# Side-chain replacements in a minibinder against the ATP synthase epsilon chain

Target, the ATP synthase epsilon chain of Marinobacter nauticus: MAMTVHCDVVSAEEKIYSGLVEMLIATGTEGELGIQYGHAPLLSELKPGAVRIIKQGGSEEILYVSGGYLEVQPNLVTLMADTAVRAKDVDEAAALEAQKQAEKALANKTGEFEYSRAAAELAEAAAQLRTIQKLRKHLR

Starting binder, 65 residues: DRYTEEIKILLFRFFRHLLERYDVDDEEHREERKRIHRIFREVMKNPDALEDYYSEEEFREVLRQ

Predicted starting complex, target first:
Amino acid sequence: MAMTVHCDVVSAEEKIYSGLVEMLIATGTEGELGIQYGHAPLLSELKPGAVRIIKQGGSEEILYVSGGYLEVQPNLVTLMADTAVRAKDVDEAAALEAQKQAEKALANKTGEFEYSRAAAELAEAAAQLRTIQKLRKHLR
Amino acid sequence: DRYTEEIKILLFRFFRHLLERYDVDDEEHREERKRIHRIFREVMKNPDALEDYYSEEEFREVLRQ
Repeated sequence: MAMTVHCDVVSAEEKIYSGLVEMLIATGTEGELGIQYGHAPLLSELKPGAVRIIKQGGSEEILYVSGGYLEVQPNLVTLMADTAVRAKDVDEAAALEAQKQAEKALANKTGEFEYSRAAAELAEAAAQLRTIQKLRKHLR
Repeated sequence: DRYTEEIKILLFRFFRHLLERYDVDDEEHREERKRIHRIFREVMKNPDALEDYYSEEEFREVLRQ
């Protein structure tokens, strides 16, 4: 039986996850992070991307996180996210909405070219998460 | 820089403890959590901004939990 640590994922809107995890996998600004029970104390800034939570018993929850900070303590892992969305909410409809925002930004750039590439990056991240979610369904 | 990282760890814990005080599911507390998250993002990038929002006494009191 794998050891676990308590993990909270909080965004401005809600506490999107709270519970015991066997592992949390995220992308830090300095590299990939795999956090398990007994991991050394750590504070890391996160890049936009998938956060994989392997729950007690081995099932997986996948979140998209737009950025934030991850703190590891001996008995508590806390992710304070700028934005966090559950994988079930990052489906084709969510990817299409992010794509529409990126396309709207590009259309406006014929006259207002400084718009952020954040929407395009979100669309790419949503597509990646959708691919991961499809693989997860296949493995059930 | 080790000093800068230690400051950021304390700031992260301050905001985590502060948010726990507003962990109630109603409109007023939710709006305050949103405000705190905005301040958190600003302060983690610029720690000197903390004193624009919170006194030293408030900072110490929250961390003493």

The target site combined a largely hydrophobic strand surface (Leu43, Tyr69, Thr78, Met80) with polar Glu71 and Gln73, the Ser11–Glu13 segment and Asp82. The binder met it mainly through helices 1 and 2. All structures and binding effects described here were computed, not measured. Each mutant was made from, and compared with, the best design so far, called the parent. Replacements always refer to the binder.

## The strand surface and its rim

The first mutant, T4I/K8L/F12V/R41K, came out level with the parent in the prediction and was not kept. Binder Phe12 had spanned target Leu43, Tyr69, Glu71, Thr78 and Met80, whereas valine reached only Glu71. Binder Leu8 settled against target Leu43, possibly compensating, while Lys41 only grazed target Asp82 and position 4 stayed off the interface.

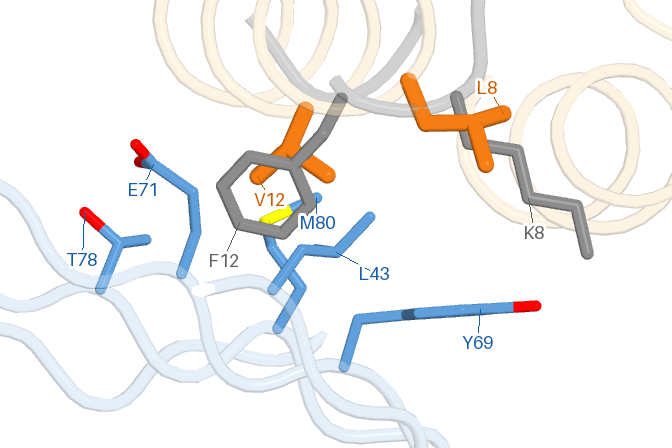
F12V and K8L near target Leu43, Tyr69 and Glu71, with old side chains gray, new ones orange and target residues blue. Here and below, any dashes link polar atoms that lie close in one sampled model; a bond that most other predictions lack is treated as absent in the text.

R13H/R16S/F40A/M44S was predicted to destabilize the complex severely, and no reliable binding mode remained. In the parent, Arg13 and Arg16 had formed salt bridges with target Glu71, while Phe40 and Met44 covered target Tyr69. Charge pairing and hydrophobic cover were removed together, so their shares of the loss could not be separated.

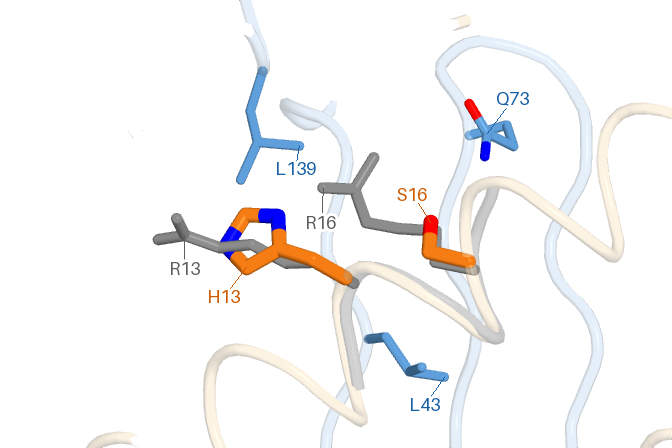
R16S and R13H with target Leu43, Gln73 and Leu139, the old binder laid onto the new pose.

T4I/H37W/V43S was computed to be favorable and became the parent. On binder helix 2, His37 had touched target Ser11 and Ala12 and hydrogen-bonded to the Ser11 backbone. Tryptophan gave up that bond but extended to target Val10, Met80 and Ala81, while binder Arg33 picked up the Ser11 backbone. The larger ring plausibly buried more nonpolar surface, although its effect was not isolated from the noncontacting replacements at positions 4 and 43.

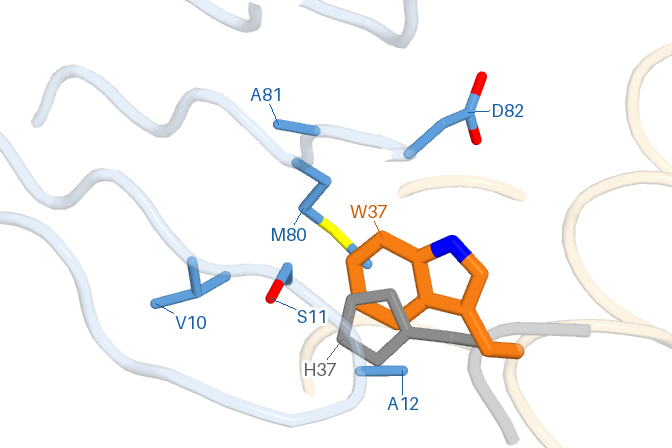
H37W among target Val10, Ser11, Ala12, Met80 and Ala81.

## The patch beneath binder position 12

F12Q/R13K/R33W came out far behind in the prediction, with no dependable placement of the binder. It put a polar amide where binder Phe12 had covered hydrophobic surface, altered the partner of target Glu71, and removed the arginine that bonded to the target backbone at Ser11 and Ala12. Any of these could have contributed.

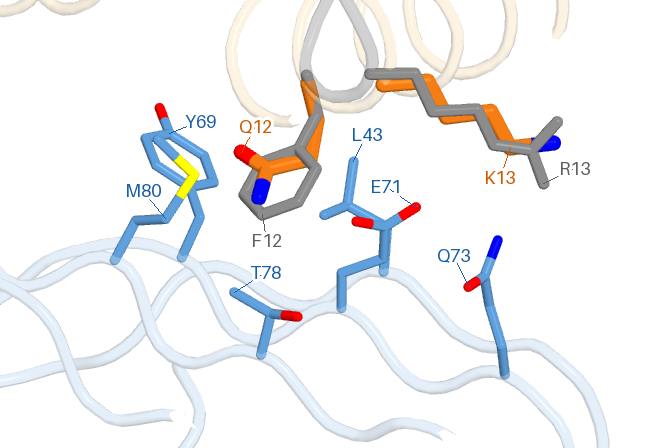
F12Q and R13K near target Leu43, Tyr69, Glu71 and Gln73.

F12V alone was computed to be neutral and was not carried forward. Valine again touched only target Glu71, but binder Lys8, Ile9 and Arg13 gained packing against target Leu43, Glu71 and Gln73, respectively. These contacts may have offset both the missing ring and the polar bonds that binder Arg16 lost.

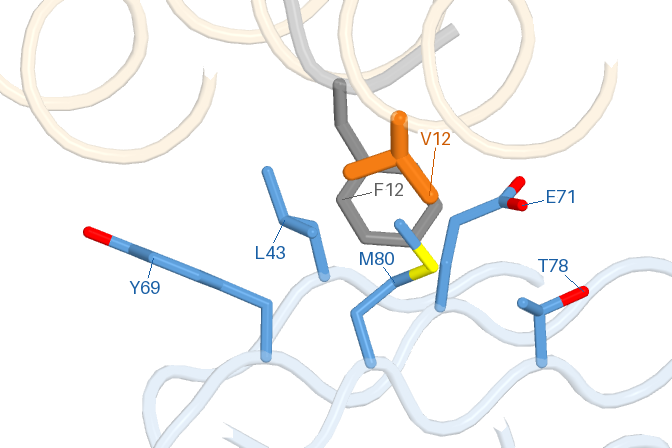
F12V beside target Leu43, Tyr69, Glu71, Thr78 and Met80.

For F12D, the computed effect was strongly unfavorable, and the binder could not be placed with confidence. Since valine had been tolerated, smaller size was an unlikely cause. More probably, a carboxylate was costly to bury against hydrophobic surface and was repelled by target Glu71.

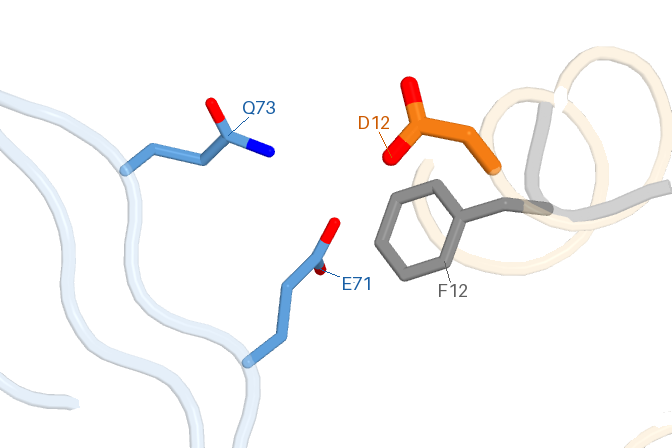
F12D with target Glu71 and Gln73, the old binder laid onto the new pose.

F12V/F40Y/R41K left predicted stability about unchanged, and the parent was retained. Binder Tyr40 lay against target Met80 as phenylalanine had, and Lys41 preserved the salt bridge to target Asp82. Both replacements conserved the relevant chemistry, while neighbors on helix 1 again added packing around the smaller Val12.

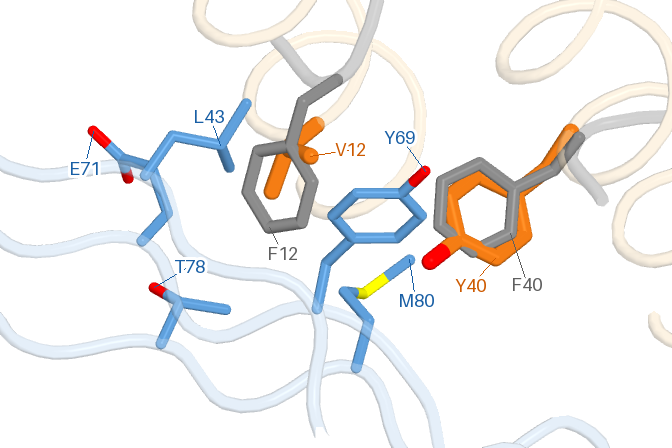
F12V and F40Y near target Tyr69, Glu71 and Met80.

## The acidic rim and the helix 1 face

The single replacement E31K was predicted to stabilize the complex and was adopted. Neither residue at this helix 2 position made a lasting target contact. Nearby, binder Arg30 and Arg33 gained packing against target Glu13 and Ala12, while binder Trp37 lost target Val10. Reversing the charge may have improved longer-range attraction to the acidic target residues Glu13 and Glu14.

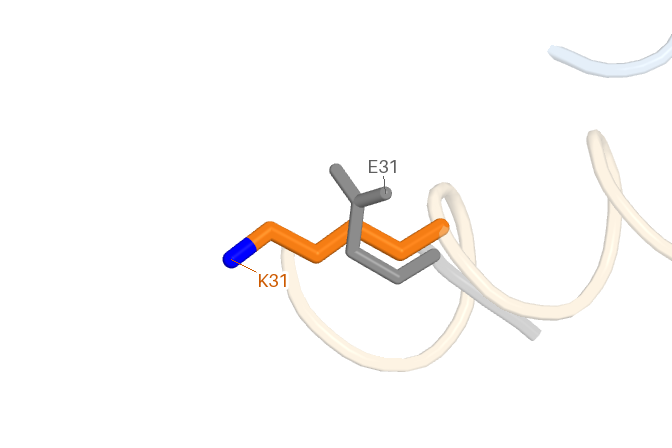
E31K, with no target residue close enough to be drawn.

I9S/F12V/W37F tied with the new parent in the prediction and was set aside. Binder Ser9 exchanged isoleucine's packing against target Leu43 for hydrogen bonds to Glu71 and Gln73. Binder Phe37 lost tryptophan's hydrogen bond to target Asp82 but still covered Ser11, Ala12, Met80 and Ala81, suggesting that the ring mattered more than the bond.

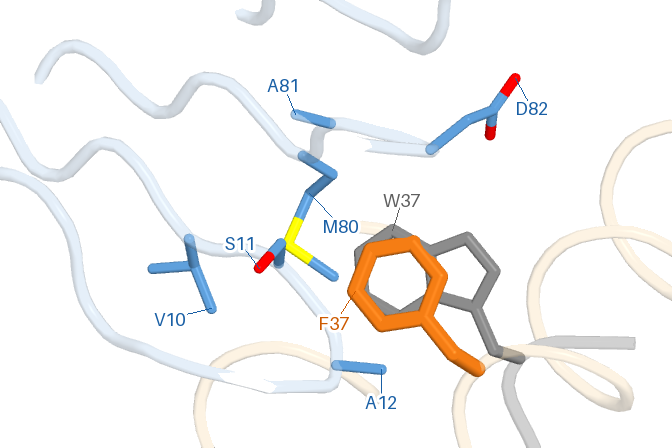
W37F among target Ser11, Ala12, Met80, Ala81 and Asp82.

The I9S/E27K/K34R/I39E mutant was computed to be unfavorable. Here binder Ser9 only brushed target Leu43 and formed no compensating hydrogen bonds, while Arg34 maintained the salt bridge to target Glu13. Binder positions 27 and 39 had no steady target partner, although glutamate in place of Ile39 might have disturbed the binder's own packing. Hydrogen bonds to target Gln73 and Asp82 also disappeared, leaving no single clear cause.

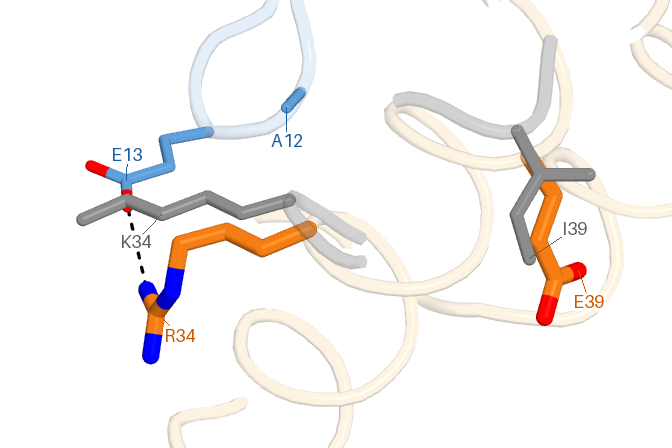
K34R and I39E with target Ala12 and Glu13.

A large destabilization was predicted for R16A/I39E/R41K/E58R. Binder Arg16 had hydrogen-bonded to target Gln73 and rested on Thr78, whereas alanine scarcely reached target Met80. Binder Lys41 still paired with target Asp82, and positions 39 and 58 lay away from the interface. Loss of the long arginine was the most direct explanation, but I39E, shared with the previous mutant, may also have contributed.

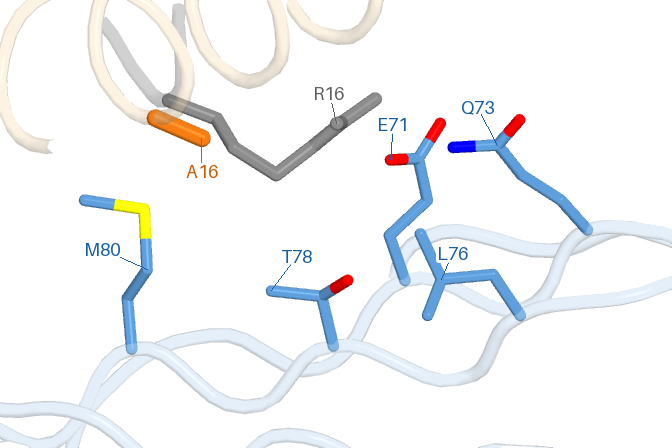
R16A near target Glu71, Gln73, Thr78 and Met80.

## The surface around target Met80 and Ala12

R2K/E20D/W37F/R41K came out slightly ahead in the prediction, and all four replacements were carried forward. Binder Phe37 kept most of tryptophan's packing, although both it and Lys41 largely lost touch with target Asp82. Positions 2 and 20 made no steady contact. Binder Arg16 left target Gln73 to form a salt bridge with Asp8 and lie across Val10 and Met80. That shift may explain the small gain, but it could not be assigned to one replacement.

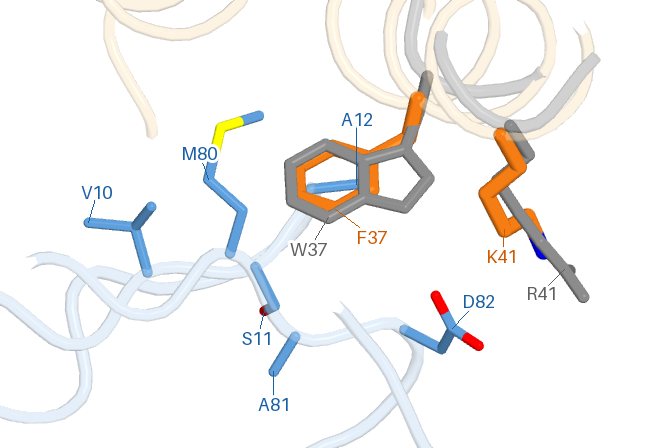
W37F and R41K near target Ala12, Met80 and Asp82.

I9V/R16D/F37I/K41R was computed to be highly unfavorable. Binder Asp16 lost arginine's salt bridge to target Asp8 and its packing against Val10 and Thr78, and it brought negative charge to an acidic region. Binder Ile37 no longer reached target Ser11 or Ala81. Val9 still met target Leu43 and Arg41 regained target Asp82, but these contacts evidently did not make up the difference.

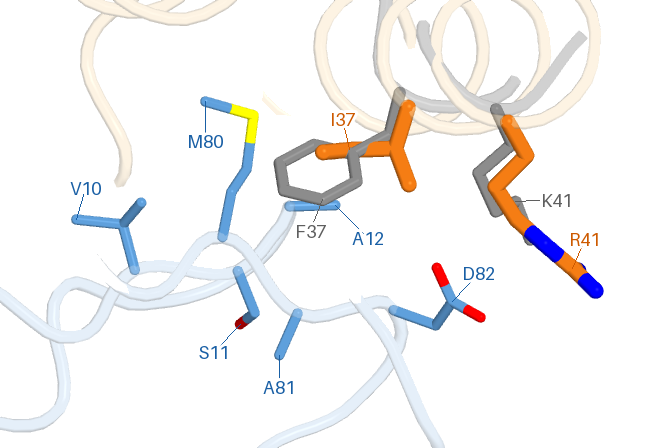
F37I and K41R near target Ser11, Ala12, Met80 and Asp82.

With R33F/K34T/F37T/M44A, the design fell far behind in the prediction and had no well-defined bound position. In the parent, Arg33 had bonded to the target backbone, Lys34 had paired with target Glu13, Phe37 had covered target Ala12 and Met80, and Met44 had met target Tyr69. The result suggested that this face of helix 2 mattered collectively, without ranking its residues.

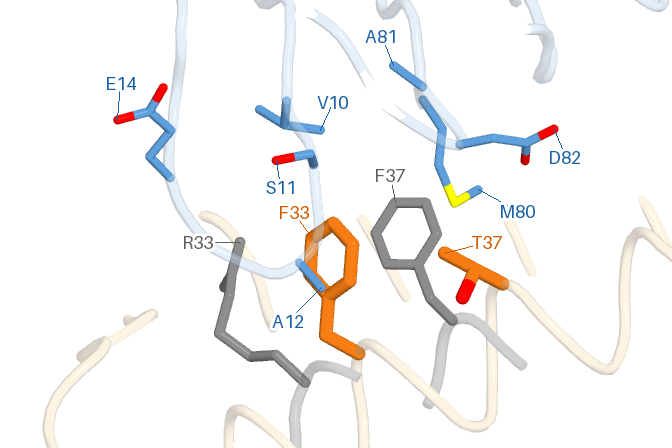
R33F and F37T near target Ser11, Ala12, Glu14 and Met80.

## Contacts near target Leu43 and Glu14

I9S alone had no appreciable computed effect and was not kept. Serine gave up close packing against target Leu43 and only skimmed it, Glu71 and Gln73. Binder Arg13 and Arg16 lost some packing but gained hydrogen bonds to target Gln73 and Thr78, respectively. A hydrophobic residue at position 9 thus appeared dispensable in this parent.

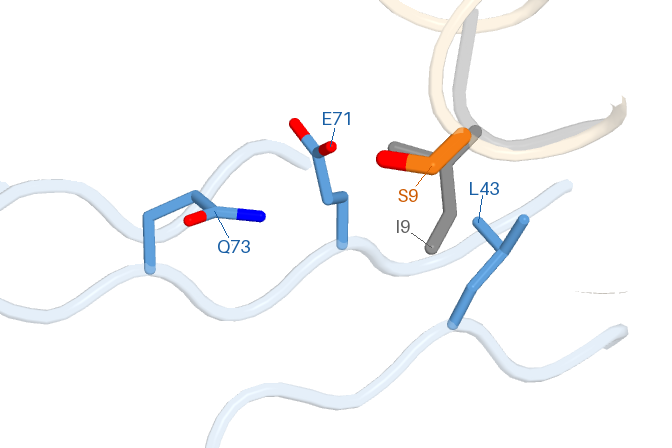
I9S beside target Leu43, Glu71 and Gln73.

I9S/F12V/F40Y/E58R was predicted to destabilize the complex slightly. Binder Ser9 hydrogen-bonded to target Glu71 and Gln73, but binder Arg13 lost its salt bridge to that glutamate. Neither Val12 nor Tyr40 retained contact with target Tyr69, and binder position 58 stayed clear of the target. Small packing losses, tolerated in other combinations, may have added up.

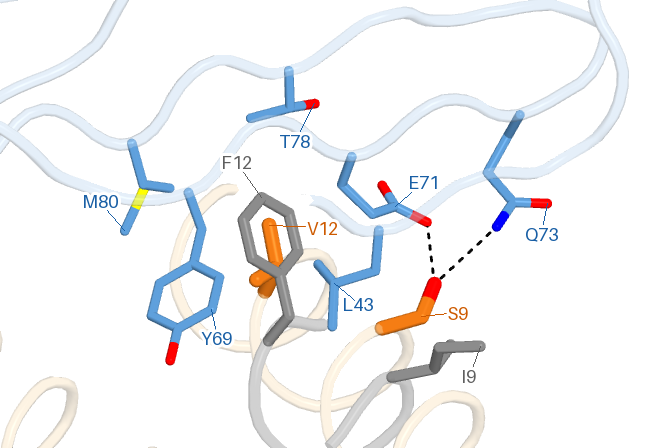
F12V and I9S near target Leu43, Tyr69, Glu71 and Gln73.

V24P was neutral in the prediction, so the parent stood. In the loop between binder helices 1 and 2, proline rested against target Glu14 just as valine had. The loop apparently accommodated the more rigid residue.

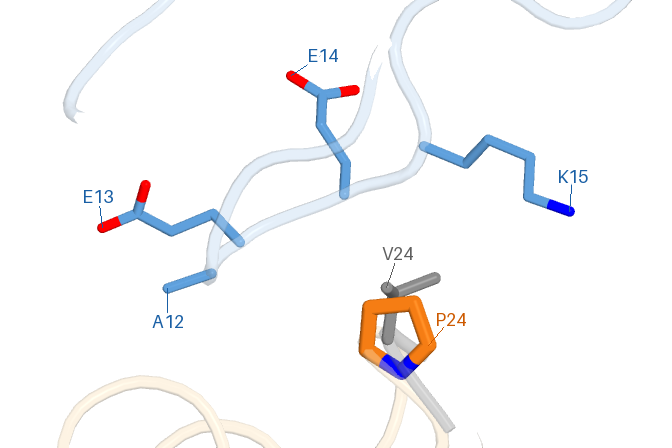
V24P beside target Ala12, Glu13, Glu14 and Lys15.

## The interface as a whole

The best design carried R2K, T4I, E20D, E31K, H37F (by way of tryptophan), R41K and V43S. It came out far ahead of the starting binder in the prediction, with a confidently modelled interface.

Final binder: DKYIEEIKILLFRFFRHLLDRYDVDDEEHRKERKRIFRIFKESMKNPDALEDYYSEEEFREVLRQ

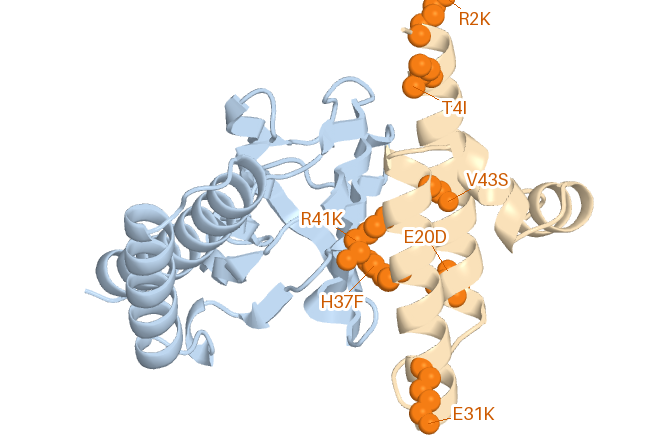
The final complex, with the target pale blue, the binder pale orange and side chains that differ from the start as orange spheres.

The predictions favored a binder that covered the hydrophobic strand surface and surrounded it with positive charge. At binder position 37, they favored phenylalanine or tryptophan against target Ser11, Ala12, Met80 and Ala81. Position 12 accepted a nonpolar residue, either phenylalanine or valine, and binder Phe40 and Met44 completed the cover over target Tyr69 and Met80. Around this center, binder Arg13, Arg16, Lys34 and Lys45 paired with target Glu71, Asp8, Glu13 and Glu45, respectively, and binder Arg33 bonded to the target backbone. Lysine was preferred to glutamate at binder position 31 even without direct contact, while positions 9, 24 and 41 tolerated serine, proline and lysine, respectively.

The clearest feature to avoid was aspartate at binder position 12. The predictions also disfavored mutants that shortened Arg16, put a nonaromatic residue at 37, replaced Arg33 with an aromatic residue or introduced glutamate at 39, although each of these was tested only alongside other replacements.